Scientist: The surface this binder covers, on a SnoaL-like domain-containing protein from Cyanophyceae, is made of helices and loops with a little strand. The binder is a 78-residue minibinder with two helices.

The target sequence is: MDPSPLFVTPETKQETILDIAKRLIAAVEANNIEEYITYFAPDGAYKIANNPPIIGPQAIKDFALPIMGMFSKVSHDVHNMWQVDDNTVTVELDVTYFRKDGKVFKFPCLNIIRFQGNKVQEYQAFLDANPAFS

The starting design is: SEAEAWASMLHMLRGPIRVVRQLQGDARARIAAGINLEENREELRELQLSLRILLNDFREAVREHRQAVRREARERGQ

Predicted starting complex, target first:
């Protein structure tokens, strides 16, 4: 008797927003900007603290790339990931920036990820990363 | 407010611009010393592009901040 049947139907199993958030964070950890931006809605926003929102996948990529190019590695240590309502996942993590000149900076970060359907409508990042840039 | 948000963006962009310039200097020094020439020349090209983008972002943030200040002042004066 084979105990591991496949239950896949023509309409594949619908993925939860918690599953999507896990893959999004994994794409960030893998430095896969091309995959990362695919999770955003066409008018989806990325917002760092008090900054104005950056709207749309291409704008998010264009903003992130020159900043990420200053680091040889950016590491994420996820402490908690909670689905707090039907459309919202929060992620508590430490981010570690390995700057190309060898300096290393670690900060606590809170992310609030708001979905519309299976796409990110708003990604808010709360952290003070200024020391990595001083 | 929108003006405060753009002021925040201006503040945030100053650090990355300074660090990219520092990293450019480091790459130029390695090139002058003959160290890993192909790798460091490619790195320098990437940093030059990054700096251009960051400076354009900074100039855009200056424009957006000024416009937001003007809009908010007009709203208060009317």
């Amino acid at each position: 008797m084979d105990p591991s049947p496949l239950f896949v139907t023509p309409e594949t199993k619908q993925e939860t927003i918690l599953d999507i958030a896990k893959r999004l964070i994994a794409a960030v950890e893998a430095n896969n900007i091309e995959e990362y931006i695919t999770y955003f809605a066409p008018d989806g926003a990325y917002k760092i603290a008090n900054n104005p929102p950056i709207i749309g996948p291409q704008a998010i990529k264009d903003f992130a790339l020159p900043i990420m190019g200053m680091f040889s590695k950016v590491s994420h240590d996820v402490h908690n990931m909670w689905q707090v309502d039907d459309n919202t996942v929060t992620v508590e993590l430490d981010v570690t920036y390995f700057r190309k000149d060898g300096k290393v900076f670690k900060f606590p970060c809170l992310n609030i990820i708001r979905f519309q359907g299976n796409k990110v409508q708003e990604y808010q990042a709360f952290l003070d990363a200024n020391p990595a840039f001083s | 407010s929108e003006a405060e948000a753009w002021a925040s963006m201006l503040h945030m962009l100053r650090g990355p611009i300074r660090v990219v310039r520092q990293l450019q200097g480091d790459a130029r020094a390695r090139i002058a010393a003959g160290i890993n020439l192909e790798e460091n020349r490619e790195e320098l090209r990437e940093l030059q592009l990054s700096l251009r983008i960051l400076l354009n972002d900074f100039r855009e943030a200056v424009r957006e901040h000024r416009q937001a200040v003007r809009r908010e002042a007009r709203e208060r004066g009317q």

How does it sit there?

Colleague: All the structures and binding outcomes we discuss come from computer prediction, not measurement. The binder's first helix runs from the target's Asn50, Asn51 and Pro52, past Phe63, Met70 and Phe133, to the region of Arg99, Lys100 and Asp101. Its second helix rests against the target's Pro66.

Scientist: Each step makes a substitution in the binder and is compared with the current lead, initially the starting design. What does Glu42→Gln do, in the second helix?

Colleague: It is predicted to be tolerated, with about the same result. Neither side chain keeps in contact with the target, which probably explains why removing the charge matters little. The starting design stays.

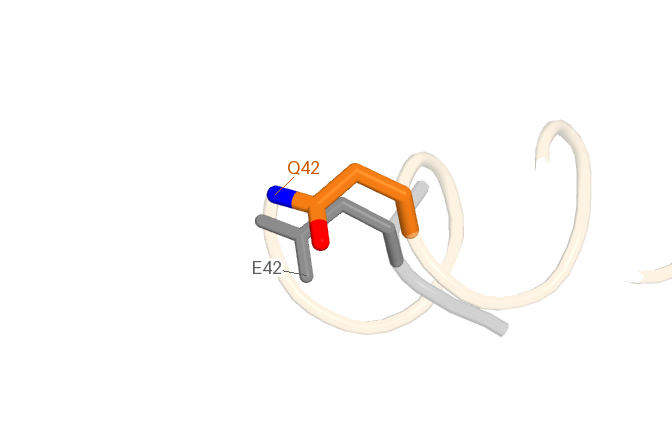
Glu42→Gln has no target residue near enough to draw; in the close-ups, the old side chain is gray, the new one orange and target residues blue. Here and below, any dashes link polar atoms that lie close in one sampled model; the description keeps to bonds found in a majority of the models.

Scientist: And Met9→Gln, in the first helix?

Colleague: Predicted binding is weaker, so methionine stays. It lies against the target's Asn51, Pro52 and Phe63, and its backbone hydrogen-bonds to Asn51. Glutamine loses that bond and only grazes Pro52. The lengths are similar, so a polar amide seems a poor replacement for a greasy side chain beside those rings.

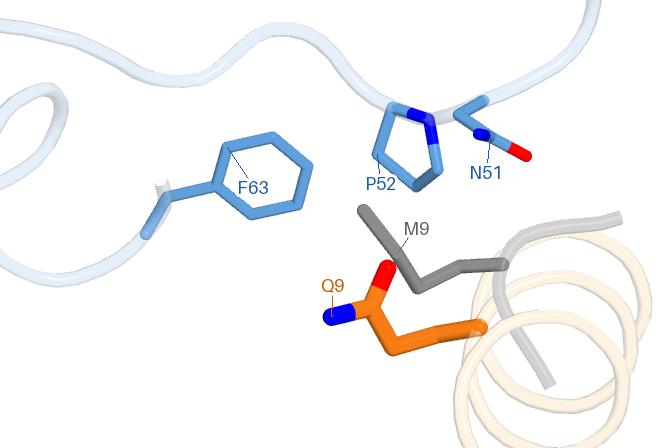
Met9→Gln with the target's Asn51, Pro52 and Phe63.

Scientist: What about Met12→Val, a turn further along?

Colleague: That is predicted to be damaging and is dropped. Methionine reaches the target's Phe63, whereas valine meets Asn51 instead. Nearby, the binder's Trp6 and Ser8 lose their hold on the target's Asn50–Pro52 loop, and gains elsewhere don't compensate. Valine may be too short, and its branching suits helices less well.

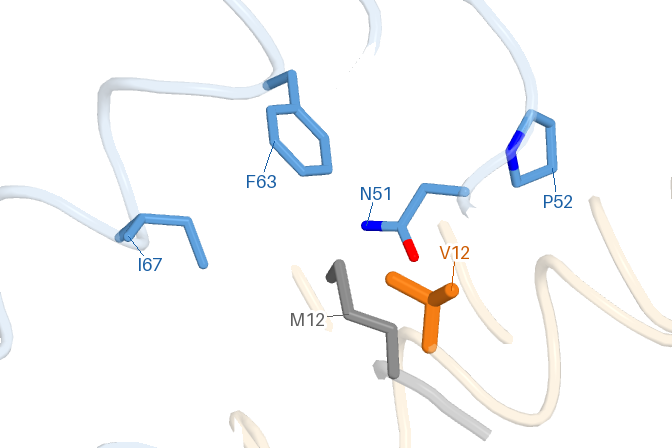
Met12→Val with the target's Asn51, Pro52, Phe63 and Ile67.

Scientist: Does Gln78→Leu, at the binder's C-terminus, change anything?

Colleague: Predicted binding is essentially unchanged, and glutamine stays. Neither residue engages the target from this tail. The binder's Arg18 loses contact with the target's Ser134, apparently at little cost.

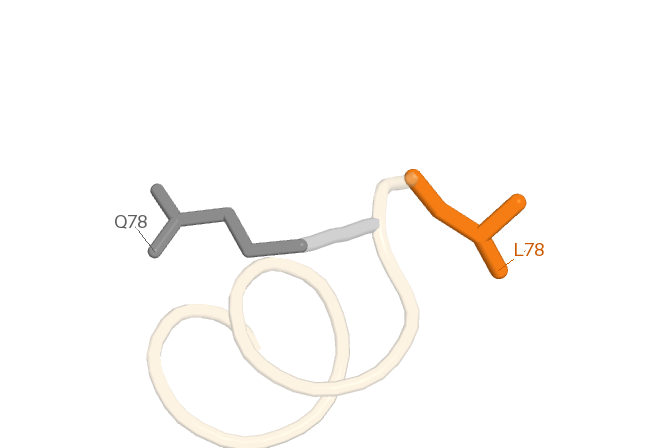
Gln78→Leu, with the old binder laid onto the new pose and no target residue near enough to draw.

Scientist: Back in the first helix, how does His11→Val fare?

Colleague: It is predicted to be tolerated, without displacing the current lead. Histidine only brushes the target's Asn130, and valine has no lasting contact, so there seems to be little to lose.

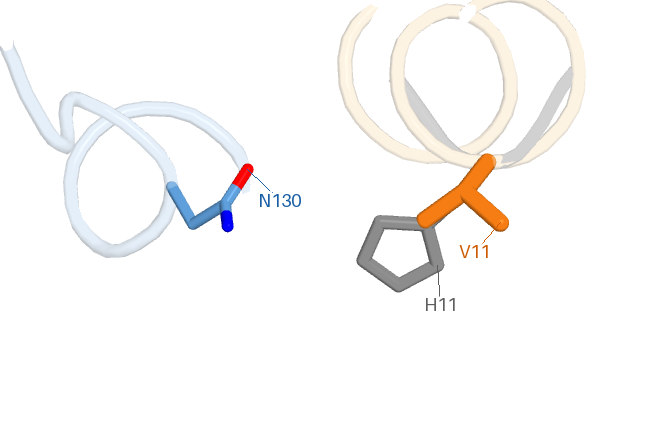
His11→Val with the target's Asn130.

Scientist: And a larger ring there, His11→Tyr?

Colleague: The prediction comes out about even, so histidine stays. Tyrosine skims the target's Asn130 much as histidine does. Together with valine, that suggests a peripheral position with little preference for size.

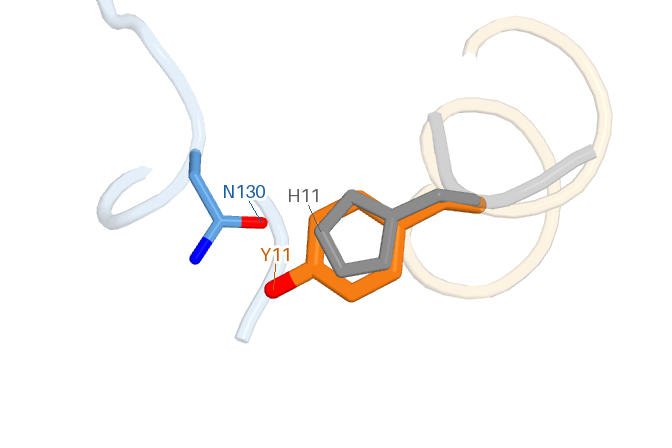
His11→Tyr with the target's Asn130.

Scientist: What happens with Ser8→Arg, in the same helix?

Colleague: This step gives weaker predicted binding and isn't kept. Serine sits against the target's Asn50 and hydrogen-bonds to Asn51. Arginine bonds to the Asn50 backbone instead, while the binder's Met9 comes away from Asn51 and its Trp6 from Pro52. The long, charged side chain may unsettle the neighbors' fit against this loop.

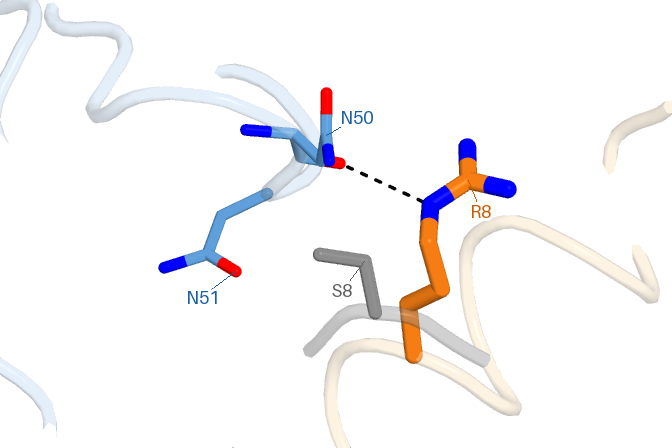
Ser8→Arg with the target's Asn50 and Asn51.

Scientist: How about Pro16→Met, midway along that helix?

Colleague: It is predicted to be advantageous and becomes the current lead. Proline touches only the target's Phe133. Methionine also reaches Ile67 and Met70, and a backbone-to-backbone hydrogen bond forms with Phe133. The binder's Met12 gains contact with that phenylalanine, while its Arg18 and Val19 lose theirs. A flexible nonpolar side chain plausibly fills this hydrophobic patch better, and removing proline may also steady the helix.

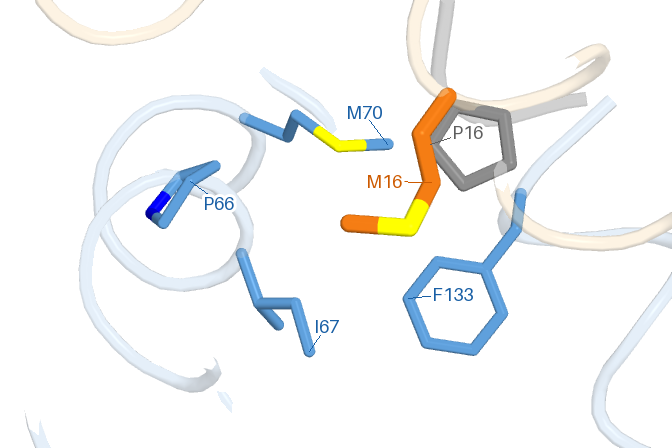
Pro16→Met with the target's Pro66, Ile67, Met70 and Phe133.

Scientist: With Met16 in place, what does Ser8→Asn do?

Colleague: Predicted binding holds about level, and serine stays. Asparagine bonds to the backbone of the target's Asn50, as arginine does, but it also keeps serine's snug contact with that residue. The three variants suggest that a compact polar side chain suits the position, whichever hydrogen bond it makes.

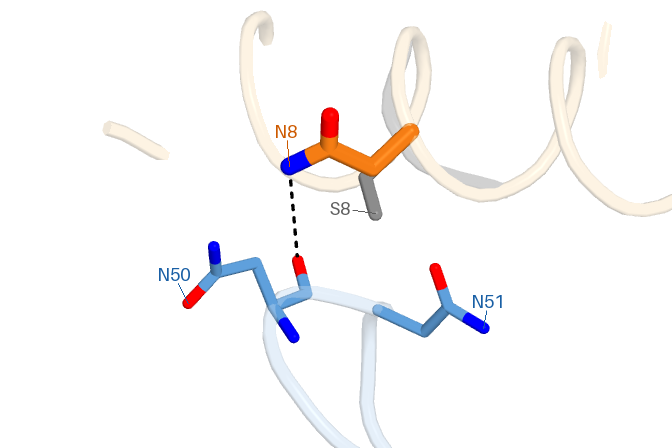
Ser8→Asn with the target's Asn50 and Asn51.

Scientist: And Val19→Glu, further along the first helix?

Colleague: That is predicted to be severely damaging, so valine stays. It nestles against the target's Met70, Arg99 and Ser134. Glutamate still touches Met70 and forms a salt bridge with Arg99, but it also brings negative charge near Asp101. The binder's Gln22 loses its bond to Asp101, and its Leu23 leaves Met70. Taking a carboxylate out of water in this crowded spot probably costs more than the salt bridge returns.

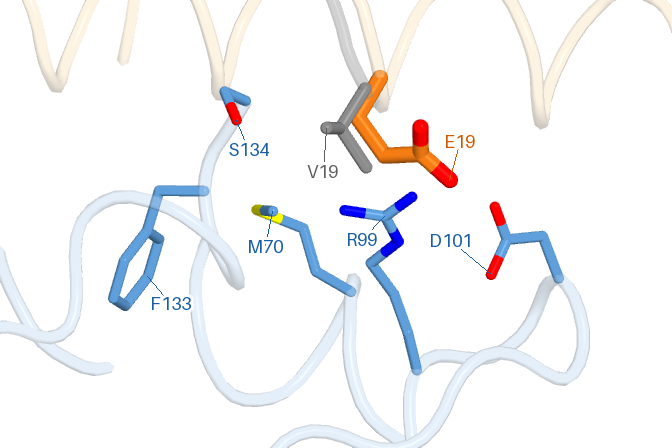
Val19→Glu with the target's Met70, Arg99, Asp101, Phe133 and Ser134.

Scientist: What comes of Leu23→Gly, one turn on?

Colleague: Binding is predicted to be weaker, and leucine is retained. It spans the target's Met70, Lys100 and Asp101, while glycine has no side chain to reach them. The binder's Gln22 also loses its bond to Asp101. Lost packing is the likely cause, perhaps with some loosening of the helix.

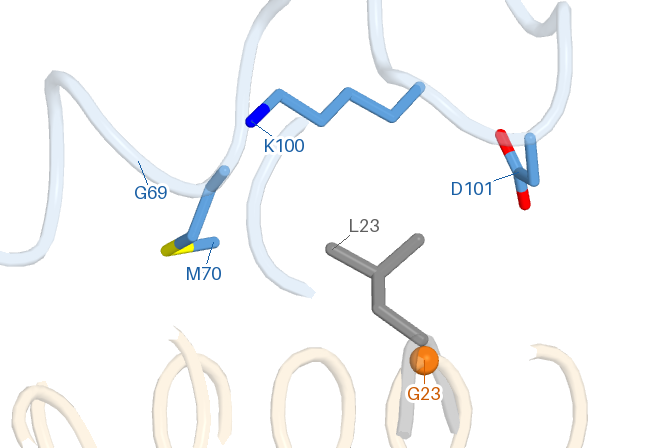
Leu23→Gly with the target's Gly69, Met70, Lys100 and Asp101.

Scientist: Next door, what about Gln22→Glu?

Colleague: It is predicted to be tolerated, leaving the current lead in place. Glutamine's hydrogen bond to the target's Asp101 gives way to two negative charges near each other, so the contacts don't explain the even result. It does suggest that neither this lost bond nor proximity to Asp101 is enough to explain the effect of Val19→Glu.

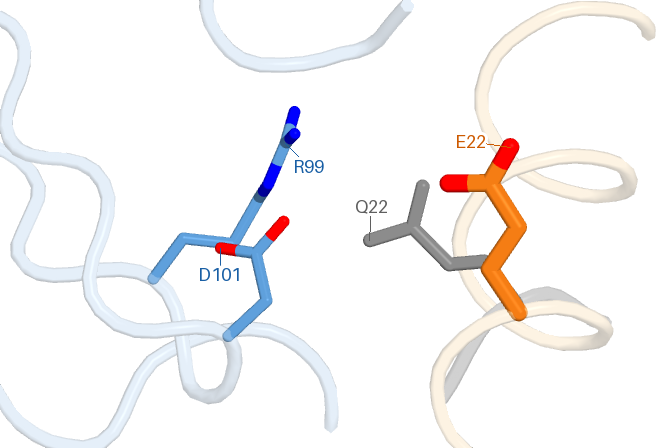
Gln22→Glu with the target's Arg99 and Asp101.

Scientist: And Gln22→His?

Colleague: There is no appreciable change in predicted binding, so glutamine stays. Histidine keeps a hydrogen bond to the target's Asp101 and leans its ring against that residue. Since an amide, an acid and this ring fare alike, the position seems to contribute little.

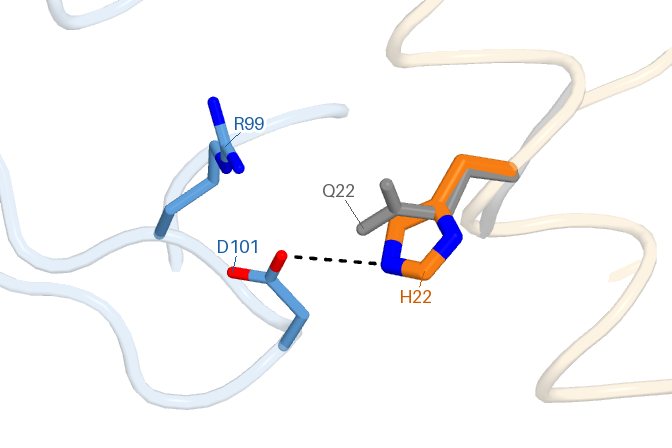
Gln22→His with the target's Arg99 and Asp101.

Scientist: In the second helix, how does Leu54→Phe do?

Colleague: The substitution is predicted to be tolerated, but offers no clear gain and isn't carried forward. Leucine rests on the target's Pro66, and phenylalanine extends to Ile67 and Met70 as well. Meanwhile the binder's Glu43 loses a salt bridge with the target's Lys100. Those changes may offset each other, so wider contact need not mean a better prediction.

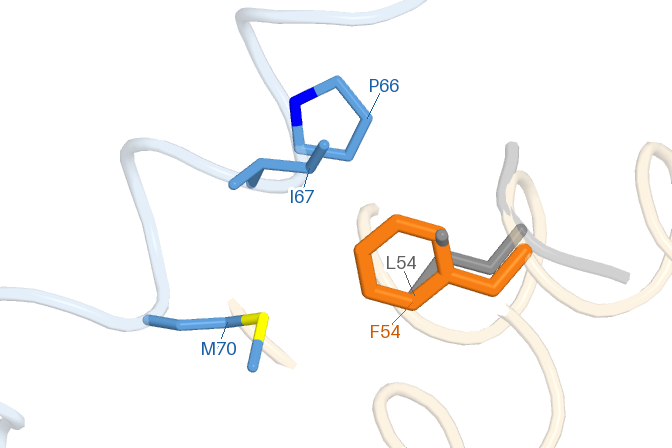
Leu54→Phe with the target's Pro66, Ile67 and Met70.

Scientist: What about Asp57→Phe, a turn further on?

Colleague: Predicted binding is stronger, and this becomes the current lead. Aspartate makes no lasting contact, whereas phenylalanine lies against the target's Asp62 and Phe63. The ring probably helps by covering nonpolar surface, and removing an acid near Asp62 may contribute. The binder's Met12 leaves Phe63, and its Met16 loses the backbone bond to the target's Phe133, so that bond appears dispensable.

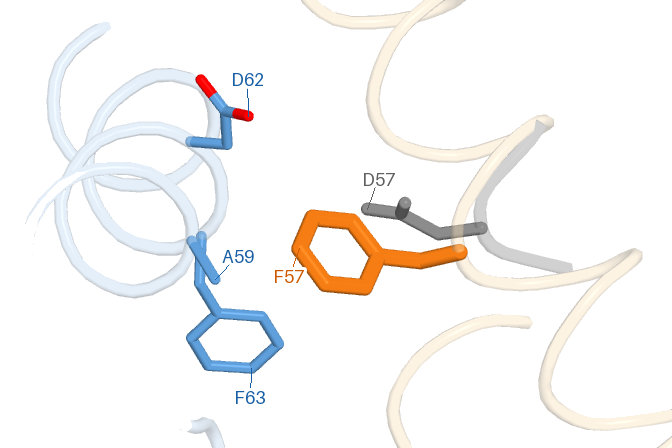
Asp57→Phe with the target's Ala59, Asp62 and Phe63.

Scientist: With Met16 and Phe57 in place, what does Val20→Phe do in the first helix?

Colleague: It is predicted to be damaging, so valine stays. Valine touches the target's Met70, and phenylalanine adds Pro66 and Gly69. However, the binder's Leu23 loses the target's Met70, its Val19 loses Phe133, and its Met12 trades Ile48 for Phe63. The ring may be too bulky to fit without shifting its neighbors.

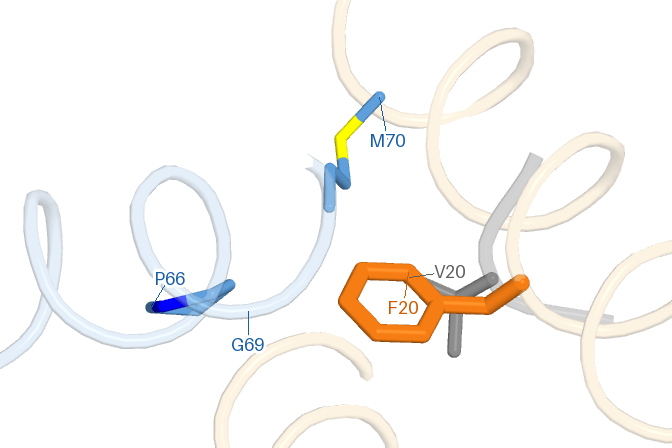
Val20→Phe with the target's Pro66, Gly69 and Met70.

Scientist: And Met16→Ile?

Colleague: Predicted binding weakens, and methionine is kept. In the current lead it touches the target's Phe63, Ile67, Met70 and Phe133. Isoleucine holds on to all but Phe63, and the binder's Ile53 loses the target's Leu65. Given that proline also does less well, this position seems to reward length and flexibility as well as nonpolar character.

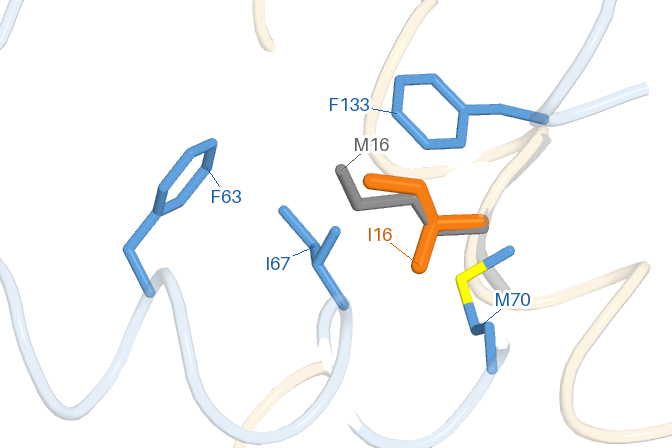
Met16→Ile with the target's Phe63, Ile67, Met70 and Phe133.

Scientist: How does Leu13→Trp fare, also in the first helix?

Colleague: The step is predicted to be damaging and isn't adopted. Leucine barely reaches the target's Phe63, while tryptophan presses against it. Yet the binder's Ser8, Met12 and Val19 lose their packing against the target's Asn50, Ile48 and Phe133, respectively. The large ring may nudge the helix out of its preferred seat.

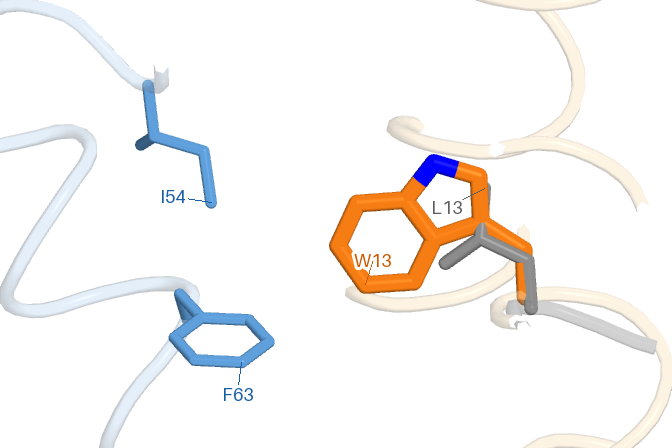
Leu13→Trp with the target's Ile54 and Phe63.

Scientist: What about Ser50→Gly, in the second helix?

Colleague: It is predicted to be tolerated, with about the same result, and serine stays. Serine rests against the target's Pro66, which glycine only grazes. That small contact seems to add little, perhaps because the binder's Ile53 and Leu54 also cover the proline.

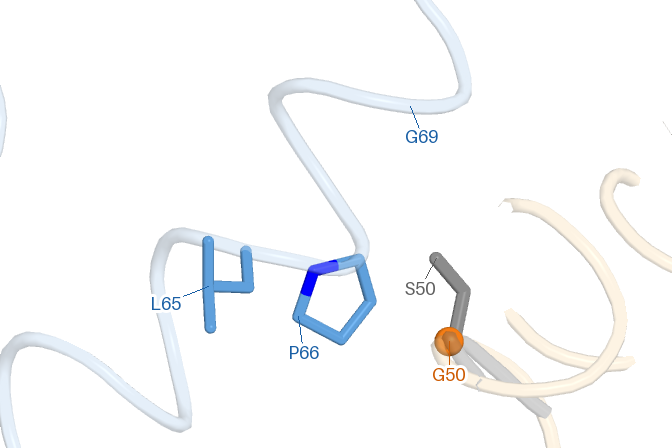
Ser50→Gly with the target's Leu65, Pro66 and Gly69.

Scientist: Which design comes out best overall?

Colleague: The one carrying Pro16→Met/Asp57→Phe. Its predicted binding is much stronger than that of the starting design, and its interface is modelled with confidence.

Its sequence is: SEAEAWASMLHMLRGMIRVVRQLQGDARARIAAGINLEENREELRELQLSLRILLNFFREAVREHRQAVRREARERGQ

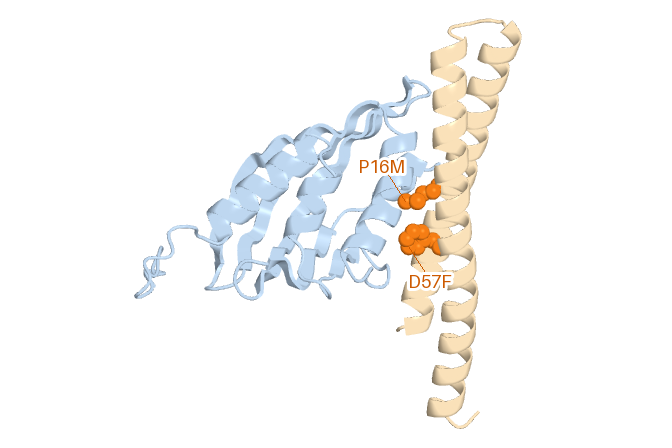
The whole final complex, with the target pale blue, the binder pale orange and the side chains that differ from the start as orange spheres.

Scientist: So what does this target want from a binder?

Colleague: The predictions favor well-fitted nonpolar side chains over the target's Phe63, Ile67, Met70 and Phe133. Long, flexible methionines suit binder positions 9, 12 and 16, and an aromatic ring at binder position 57 covers the target's Asp62 and Phe63. Around the target's Met70, they favor small nonpolar residues at binder positions 19 and 20, with leucine at 23. Beside the target's Asn50 and Asn51, binder position 8 does best with something compact and polar. Binder positions 11, 22, 42, 50, 54 and 78 accept the alternatives tried without clear gain.

Above all, the predictions argue against an acid at binder position 19, even with a salt bridge available. They also disfavor large rings at 13 and 20, arginine at 8, glutamine at 9, shorter branched side chains at 12 and 16, proline at 16 and glycine at 23.